Student: The target is a Knr4/Smi1-like domain-containing protein from Deinococcus.

Target sequence: MRDIDVTDSEQPVTTAELDHFEQEHNLIIPEVYRAFLLEHNGGSPSPENFKVEMEPRPHTRRSQTKLFGTAVEFFLSLDAEDVSISALWPYVTEGRLQSGMFPIAYCGGDLLCISTRENTLHQIFYWFSEEEYDAQAEGDRNLYFVASSFDTFLDKLYD

Starting minibinder: QRRRSDRKEERIEAFRGFLLDLQNPELTEEEREARRRFEDADDDDDFEASYRAYREYREEYYQELYRQLLAERRAAR

Co-folded model of the target and the binder:
């Protein structure tokens, strides 16, 4: 895993705490993010900025791919009251986030996710909240590919 | 220069507002307008500038949504 500078992490977590959380919430944290949580229980990275290629979609007015600049505000901690997997998980189970997408970061109203789907396993996707309602009948319309892995994603961060 | 703790608090408030918006998904006219400006950008420099304005709007909107909820709870007592 790339070594990045992370501030405002919550109290460190142990493997036992991660195991208990998974059992309590009946979920599986992707192994690469589980490893990240052991090093940094959430927090704000430095550098934090990255780009997303937003291709044309039937529900948008874009006629060509646009390069979209955004930032990780917080990587999600395990179970802090505020910015955490625990806080978001009810919305995942209610289907607001597409099946097979595990949220790992808050990006100023959007989410960064790791795919748990067999065909895109470990790939990083951007969940663009403004297009969610347009995509409700059409699966993945508000999901945009970002990186082939979490480590590749970390290499994309810039000042 | 703003202290790091002040910016952290604002970002946490924005996240709480984001969660409230997820509970009650509704596209306001302000959100539609911000999206239209973002989608209508002609080139990458205009797109980048429009994105920054749009993102700033969303963060402020979520912060205000959360603050309004807290004010409503106090008034209801």
């Amino acid at each position: 895993m790339r070594d990045i500078d992370v501030t405002d992490s919550e109290q460190p977590v142990t493997t036992a705490e991660l195991d208990h959380f998974e059992q309590e919430h009946n979920l599986i944290i992707p192994e690469v993010y589980r490893a990240f949580l052991l090093e940094h229980n959430g927090g704000s990275p430095s550098p934090e900025n990255f780009k997303v290629e937003m291709e044309p979609r039937p529900h948008t007015r874009r006629s060509q791919t646009k390069l979209f600049g955004t930032a990780v505000e917080f990587f999600l901690s395990l179970d802090a009251e505020d910015v955490s997997i625990s806080a978001l998980w009810p919305y995942v189970t209610e289907g607001r986030l597409q099946s097979g997408m595990f949220p790992i970061a808050y990006c100023g109203g959007d989410l960064l996710c790791i795919s748990t789907r067999e065909n895109t396993l470990h790939q990083i996707f951007y969940w663009f909240s403004e297009e969610e309602y347009d995509a409700q009948a059409e699966g993945d319309r508000n999901l945009y590919f970002v990186a082939s892995s979490f480590d590749t994603f970390l290499d994309k961060l810039y000042d | 220069q703003r202290r790091r703790s002040d910016r952290k608090e604002e970002r946490i408030e924005a996240f709480r507002g984001f969660l409230l918006d997820l509970q009650n998904p509704e596209l306001t006219e302000e959100e539609r307008e911000a999206r239209r400006r973002f989608e209508d950008a002609d080139d990458d420099d205009d797109f980048e500038a429009s994105y920054r304005a749009y993102r700033e709007y969303r963060e402020e909107y979520y912060q205000e949504l959360y603050r309004q909820l807290l004010a409503e709870r106090r008034a209801a007592r």

Tutor: Every structure and outcome here is a prediction, and none rests on measurement.

Student: The first trial is Y51Q. In the binder's third helix, Y51 lies against target F68, G69 and T70, hydrogen bonding to T70 and the G69 backbone. Does the variant gain or lose affinity against its parent, the best design so far?

Tutor: Neither; predicted affinity is conserved, and the parent stays. Glutamine keeps only the F68 contact, which suggests that the tyrosine's hydrogen bonds add little.

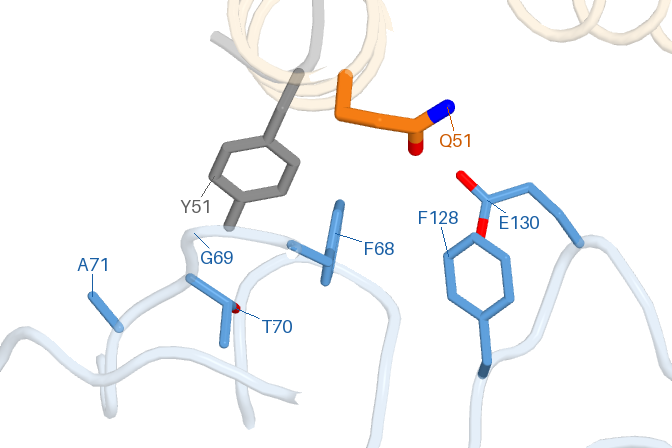
Y51Q with target F68, G69, T70 and F128, showing the old side chain in gray, the new one in orange and target residues in blue. Only one of the repeated predictions is pictured each time, with dashes for its possible hydrogen bonds; the text goes by what most predictions agree on, which may be fewer bonds.

Student: Next come R11Y, I12M and L19Y, in the first helix. R11 hydrogen bonds to target S44, rests on F74 and forms a salt bridge with E73. I12 touches target D82, and L19 meets L88 and Y91. Should these go into affinity maturation?

Tutor: No; they are predicted to undermine binding severely, and no reliable pose emerges. Losing the arginine's charge or crowding the leucine's site could be responsible, but the edits cannot be separated.

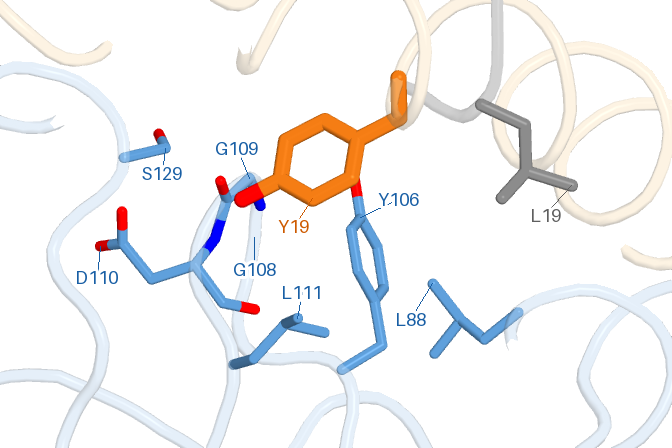
L19Y, with the variant laid onto the parent's pose, near target L88, Y106 and L111.

Student: What about F15L with D44E? Binder F15 sits among target D82, V83, L88 and Y106, while binder D44 grazes L67. Should this bind worse than the parent?

Tutor: Yes, far worse by prediction, with no dependable placement. Leucine may be too small to fill the ring's largely hydrophobic site, though D44E could contribute.

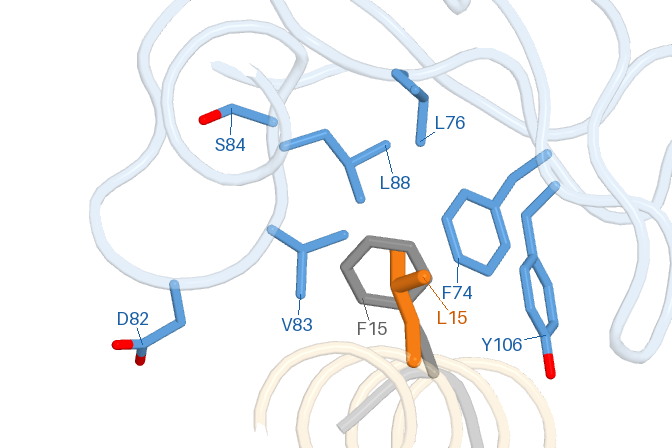
F15L with target D82, V83, L88 and Y106.

Student: Now take L22F, D42A and D44Q. Binder L22 rests on target Y91 and W127, its backbone bonding to R96. Binder D42 and D44 only brush target K66 and L67, respectively. How does the variant bind?

Tutor: More weakly than the parent, in the prediction. F22 touches target Y91 and R96 but loses W127 and the backbone bond, and salt bridges to target D134 and R62 disappear. The ring may fit poorly, or removing acids near target K66 may hurt.

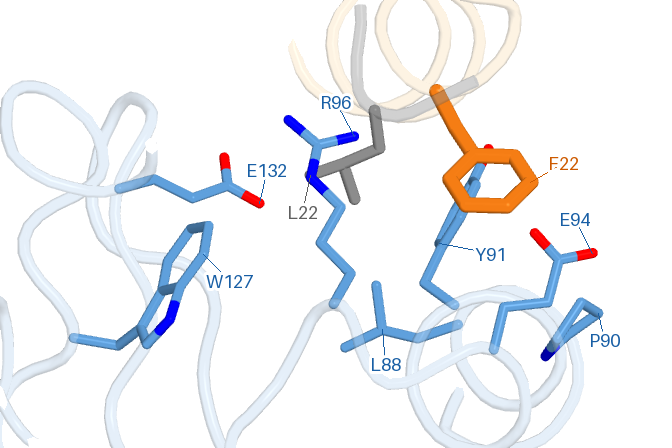
L22F with target Y91, R96 and W127.

Student: Binder L19 contacts target L88 and Y91, and binder Q23 lies against Y91 and hydrogen bonds to it. Can L19W with Q23M out-bind the parent?

Tutor: No, it is predicted to fall far short and has no credible pose. Both large aromatics tried at 19 accompany this result, hinting at limited room, though neither comes alone.

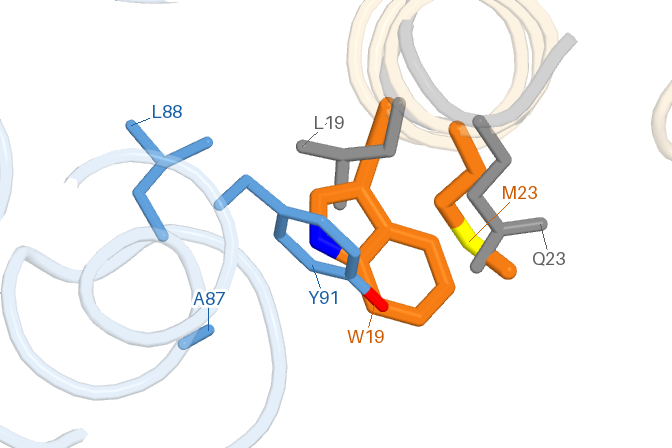
L19W and Q23M with target A87, L88 and Y91.

Student: Y51F removes the hydroxyl from the binder tyrosine that meets target F68, G69 and T70. Is affinity gained or lost?

Tutor: It gains predicted affinity and becomes the parent. F51 gives up the hydrogen bonds and settles against target F68 and F128. Since glutamine ties and phenylalanine improves, the site probably rewards a nonpolar ring, which has no polar group to strip of water.

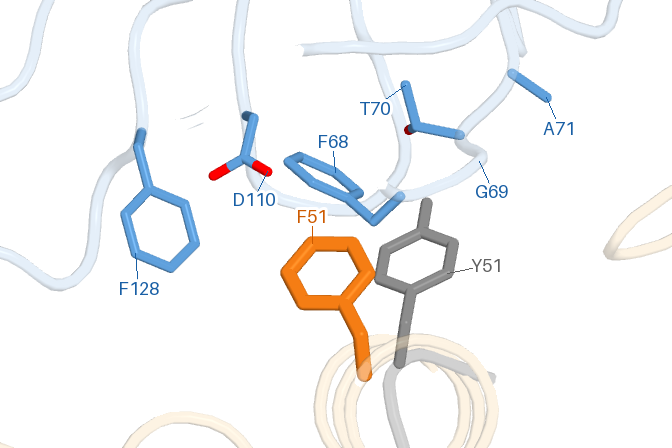
Y51F with target F68, G69, T70 and F128.

Student: Consider K8R, E31H and F47V. Binder K8 pairs with target D8, E31 in the second helix sits near the like-charged target E130, and F47 touches target K66 and F68. Do they belong in affinity maturation?

Tutor: Yes; together they seem to boost modelled binding, and all join the parent. R8 keeps target D8 and adds E10 and F74, while H31 hydrogen bonds to E130. V47 keeps only target K66, and binder F38 gains M54 and K66. Relieved repulsion and arginine's broader reach are plausible reasons, but no edit is isolated.

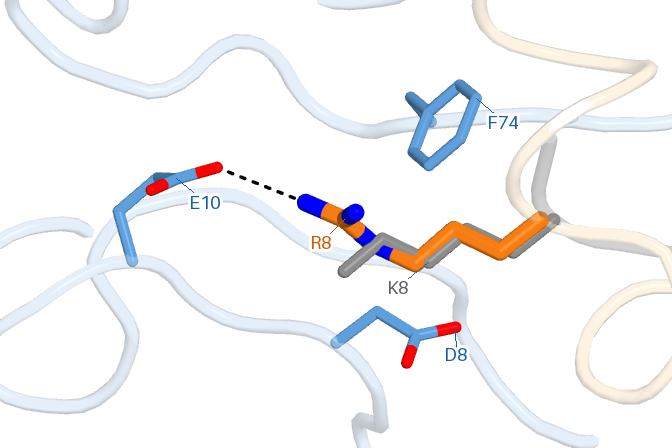
K8R with target D8, E10 and F74.

Student: Here L22F comes with Y54R. Binder L22 touches target Y91 and bonds through its backbone to R96. Binder Y54 lies on target F128 and E130, hydrogen bonding to the latter. Is worse binding expected?

Tutor: Yes, worse, so the parent stays. Yet F22 adds target L88, L111 and W127, and R54 forms a salt bridge with E130. Binder F38 loses some contacts, but the interface offers no clear explanation.

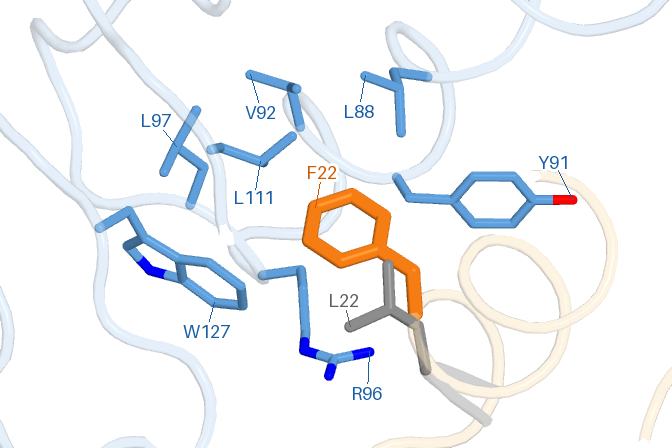
L22F with target L88, Y91, R96, L111 and W127.

Student: F15E replaces the binder ring that sits among target D82, V83, L88 and Y106. How does it compare?

Tutor: It is predicted to bind far more weakly, without a trustworthy pose. This edit stands alone, so position 15 matters. Glutamate would probably bury a charge among hydrophobic groups, beside the acidic target D82.

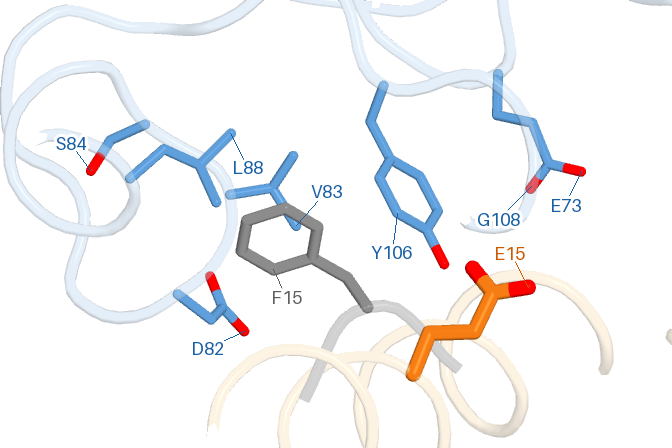
F15E with target D82, V83, L88 and Y106.

Student: Next are L22F, Q23V and E48W. Binder L22 and Q23 both touch target Y91. Binder E48 pairs with target K51, rests on F68 and bonds to the G69 backbone. Can this beat the parent?

Tutor: No, its predicted binding falls far short. F22 adds target W127, V23 loses the hydrogen bond to Y91, and W48 finds no lasting contact. Those lost polar interactions may explain it. Every L22F variant fares worse, though always alongside other edits.

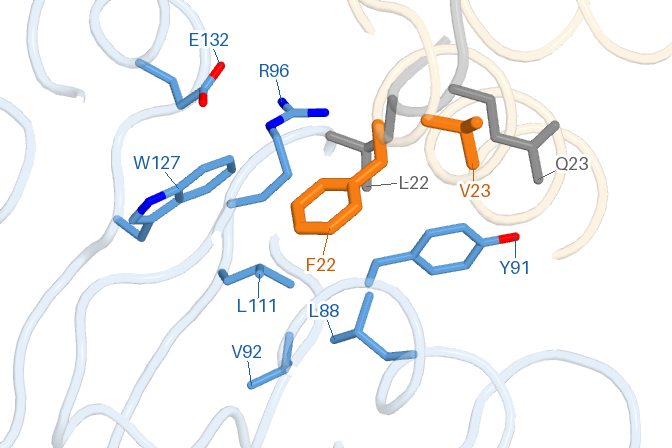
L22F and Q23V with target Y91, R96 and W127.

Student: What of R4H with D21F? In the first helix, R4 only skims target E48, and D21 only skims target Y133. Does affinity rise or fall?

Tutor: Predicted affinity rises greatly, and this is the new parent. H4 makes no persistent contact, while F21 lies against target E130 and Y133. Replacing an acid near a glutamate with a ring that can meet a tyrosine is the likelier cause, although the pair is never split.

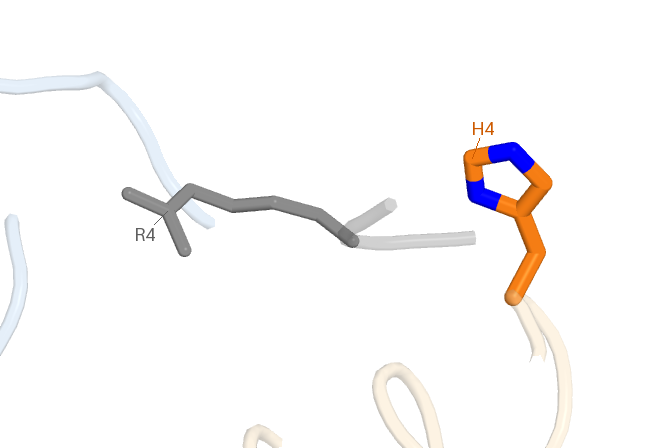
R4H, with the old binder laid onto the new pose and no target residue close enough to draw.

Student: Binder R35 touches target F128, bonds to the E130 backbone and forms salt bridges with E131 and D134. Should R35K go into affinity maturation?

Tutor: It is optional; modelled binding seems unaffected, and the parent stays. Lysine retains only the backbone bond. The salt bridges may be worth little, or new contacts from binder F38 and Y62 may compensate.

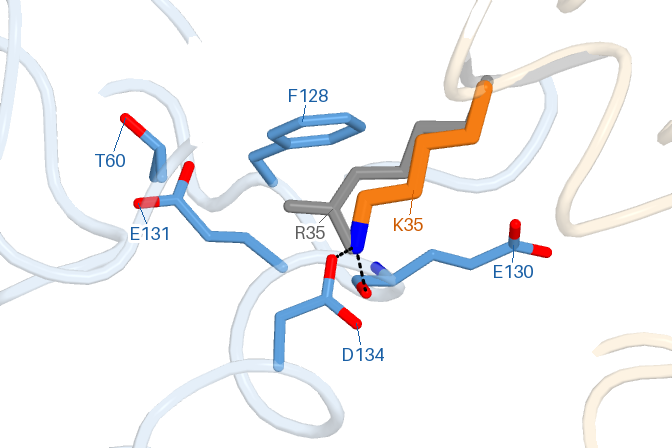
R35K with target F128, E130, E131 and D134.

Student: I12V shortens a binder side chain lying on target F74 and D82. Should it bind worse?

Tutor: No, about the same by prediction, so it is left out. Valine keeps both partners, suggesting the extra carbon is unnecessary.

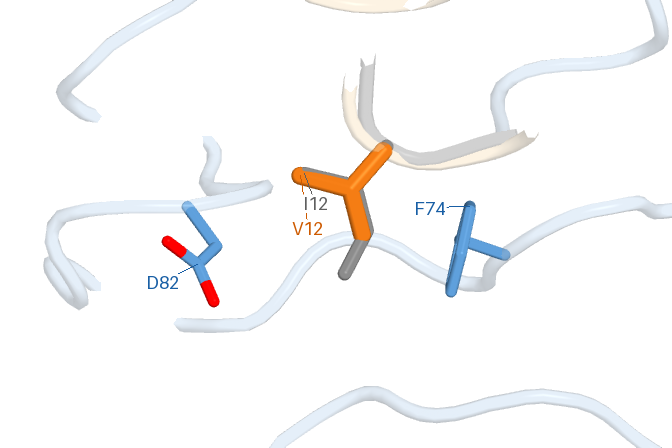
I12V with target F74 and D82.

Student: Take A14S with E39L. Binder A14 grazes target Y106. Binder E39 pairs with target R62, sits near the acidic E131 and bonds through its backbone to K66. How does this variant bind?

Tutor: Much as the parent does, in the model, and neither edit is kept. S14 hydrogen bonds to target Y106, while binder R11 loses its salt bridge to E73. L39 sheds both the attraction and the repulsion but keeps the backbone bond, so gains and losses may cancel.

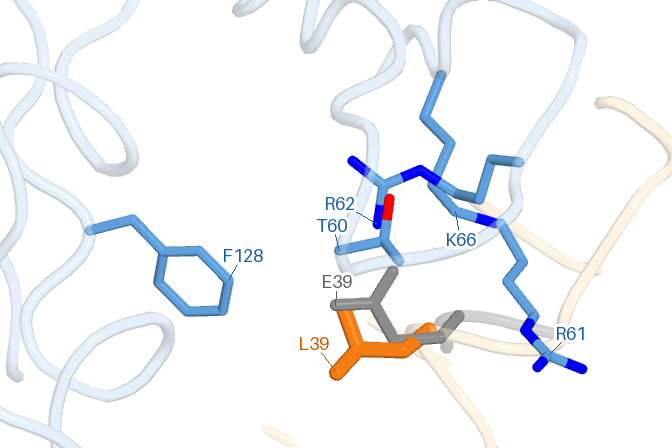
E39L with target R61, R62 and K66.

Student: Binder P25, in a loop, rests on target Y133, and binder D40 pairs with target R61. Can P25E with D40G out-bind the parent?

Tutor: No, it is expected to fall short. E25 hardly reaches target Y133, and G40 loses the salt bridge. Both edits could also loosen the backbone, so either may be responsible.

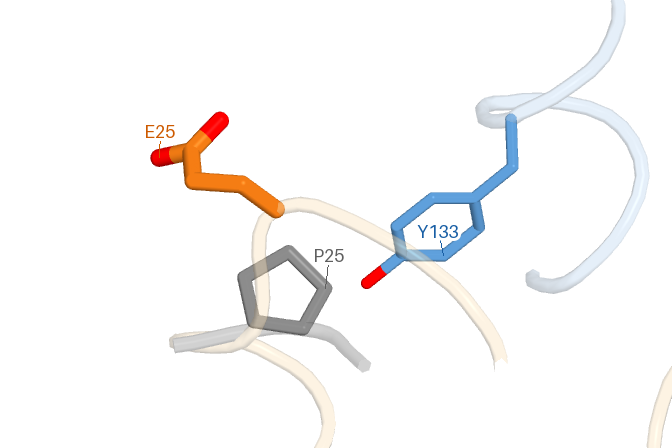
P25E with target Y133.

Student: Q23R changes the binder glutamine that touches and hydrogen bonds to target Y91. Is affinity gained or lost?

Tutor: Neither; computed affinity holds, and the parent stays. Arginine still lies against target Y91 without the hydrogen bond, which therefore looks dispensable.

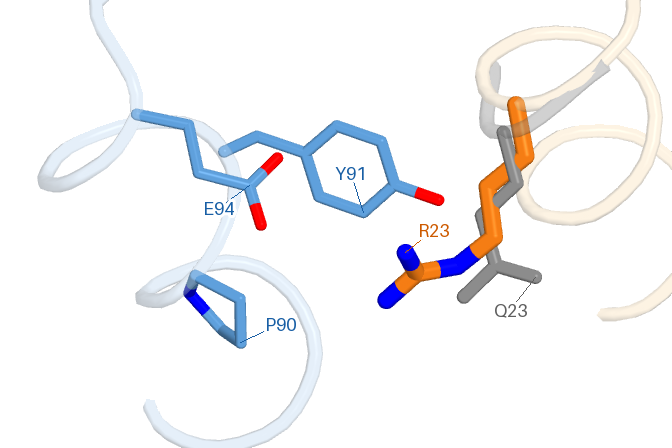
Q23R with target P90, Y91 and E94.

Student: Suppose A14S accompanies Q23R, at the binder positions beside target Y106 and Y91, respectively. Should the pair go into affinity maturation?

Tutor: It is optional, as predicted binding seems unchanged, and the parent remains. S14 bonds to target Y106, but R23 only brushes Y91 and R96. Binder R11 again loses its salt bridge to target E73, perhaps offsetting the serine's bond.

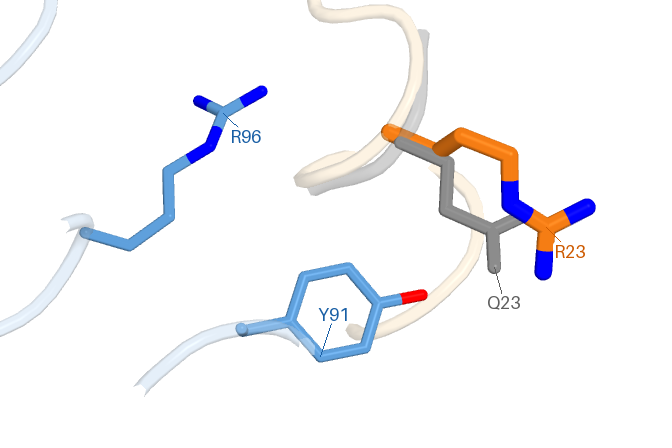
Q23R with target Y91 and R96.

Student: Now A14S and Q23R come with R36E. Binder R36 lies against the like-charged target R61. Should this bind worse than the parent?

Tutor: No, about the same in the prediction, so nothing is carried forward. E36 pairs with target R61, R23 pairs with E94, and S14 bonds to Y106, while binder R11 loses its pairing with E73. Water may compete too well for these new salt bridges to add much.

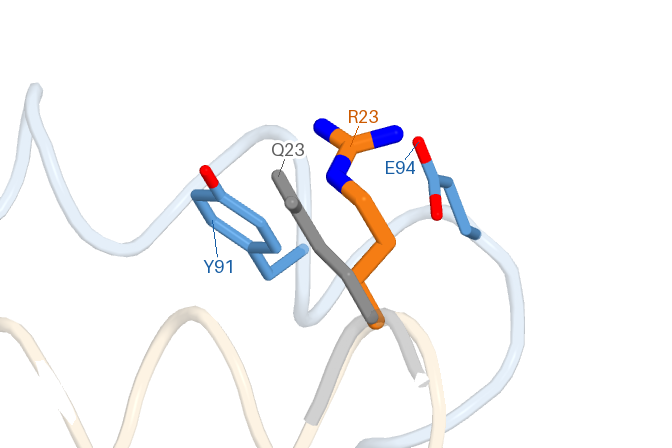
Q23R with target Y91 and E94.

Student: In the current parent, binder F15 touches target D82, V83 and Y106. How does F15E bind in this setting?

Tutor: More weakly, by prediction, and it is dropped. This time a pose survives, with E15 in the same site, its charge close to target D82. Binder R8 and R11 lose their bonds to target D8 and S44. The improved parent may cushion the edit, but an acid still seems unsuited here.

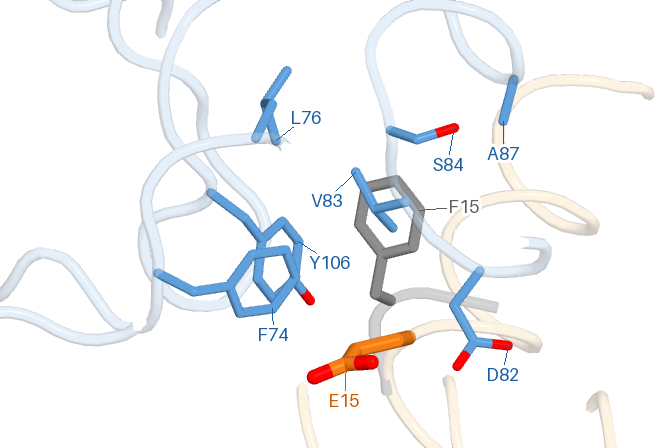
F15E with target F74, D82, V83 and Y106.

Student: Which design is best overall, and what does this target want?

Tutor: The best carries R4H, K8R, D21F, E31H, F47V and Y51F. It is predicted to bind far better than the start, with a confidently modelled interface.

Final sequence: QRRHSDRREERIEAFRGFLLFLQNPELTEEHREARRRFEDADDDDDVEASFRAYREYREEYYQELYRQLLAERRAAR

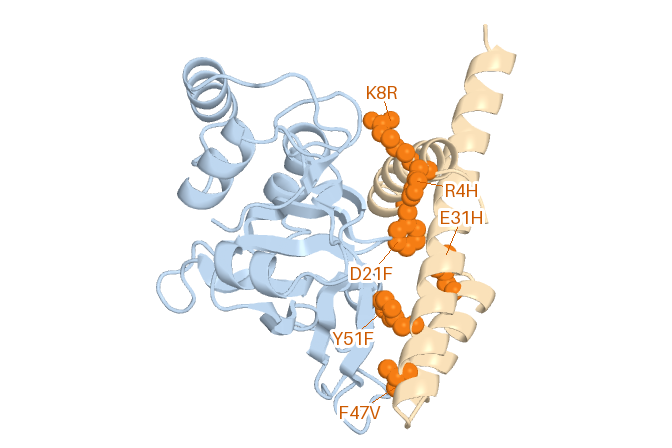
The final complex, with the target in pale blue, the binder in pale orange and side chains that differ from the start as orange spheres.

Tutor: The predictions favor a hydrophobic face on the binder's first helix: phenylalanine at 15 against target V83 and Y106, and leucines at 19 and 22 against Y91. They also favor a nonpolar ring at binder 51 on target F68, and probably another at 21 beside Y133. Single edits back positions 15 and 51; the others rest on combinations.

Around these, the best design meets target acids with R8, R11 and H31, keeps P25 on target Y133, and pairs D40 and E48 with target R61 and K51. Binder positions 12, 23 and 35 tolerate valine, arginine and lysine, respectively.

The predictions argue against an acid at binder 15 and, less certainly, against shrinking that ring, enlarging the leucines at 19 and 22, or placing acids at 21 and 31 near target E130. Extra hydrogen bonds and salt bridges do not by themselves ensure better predicted binding.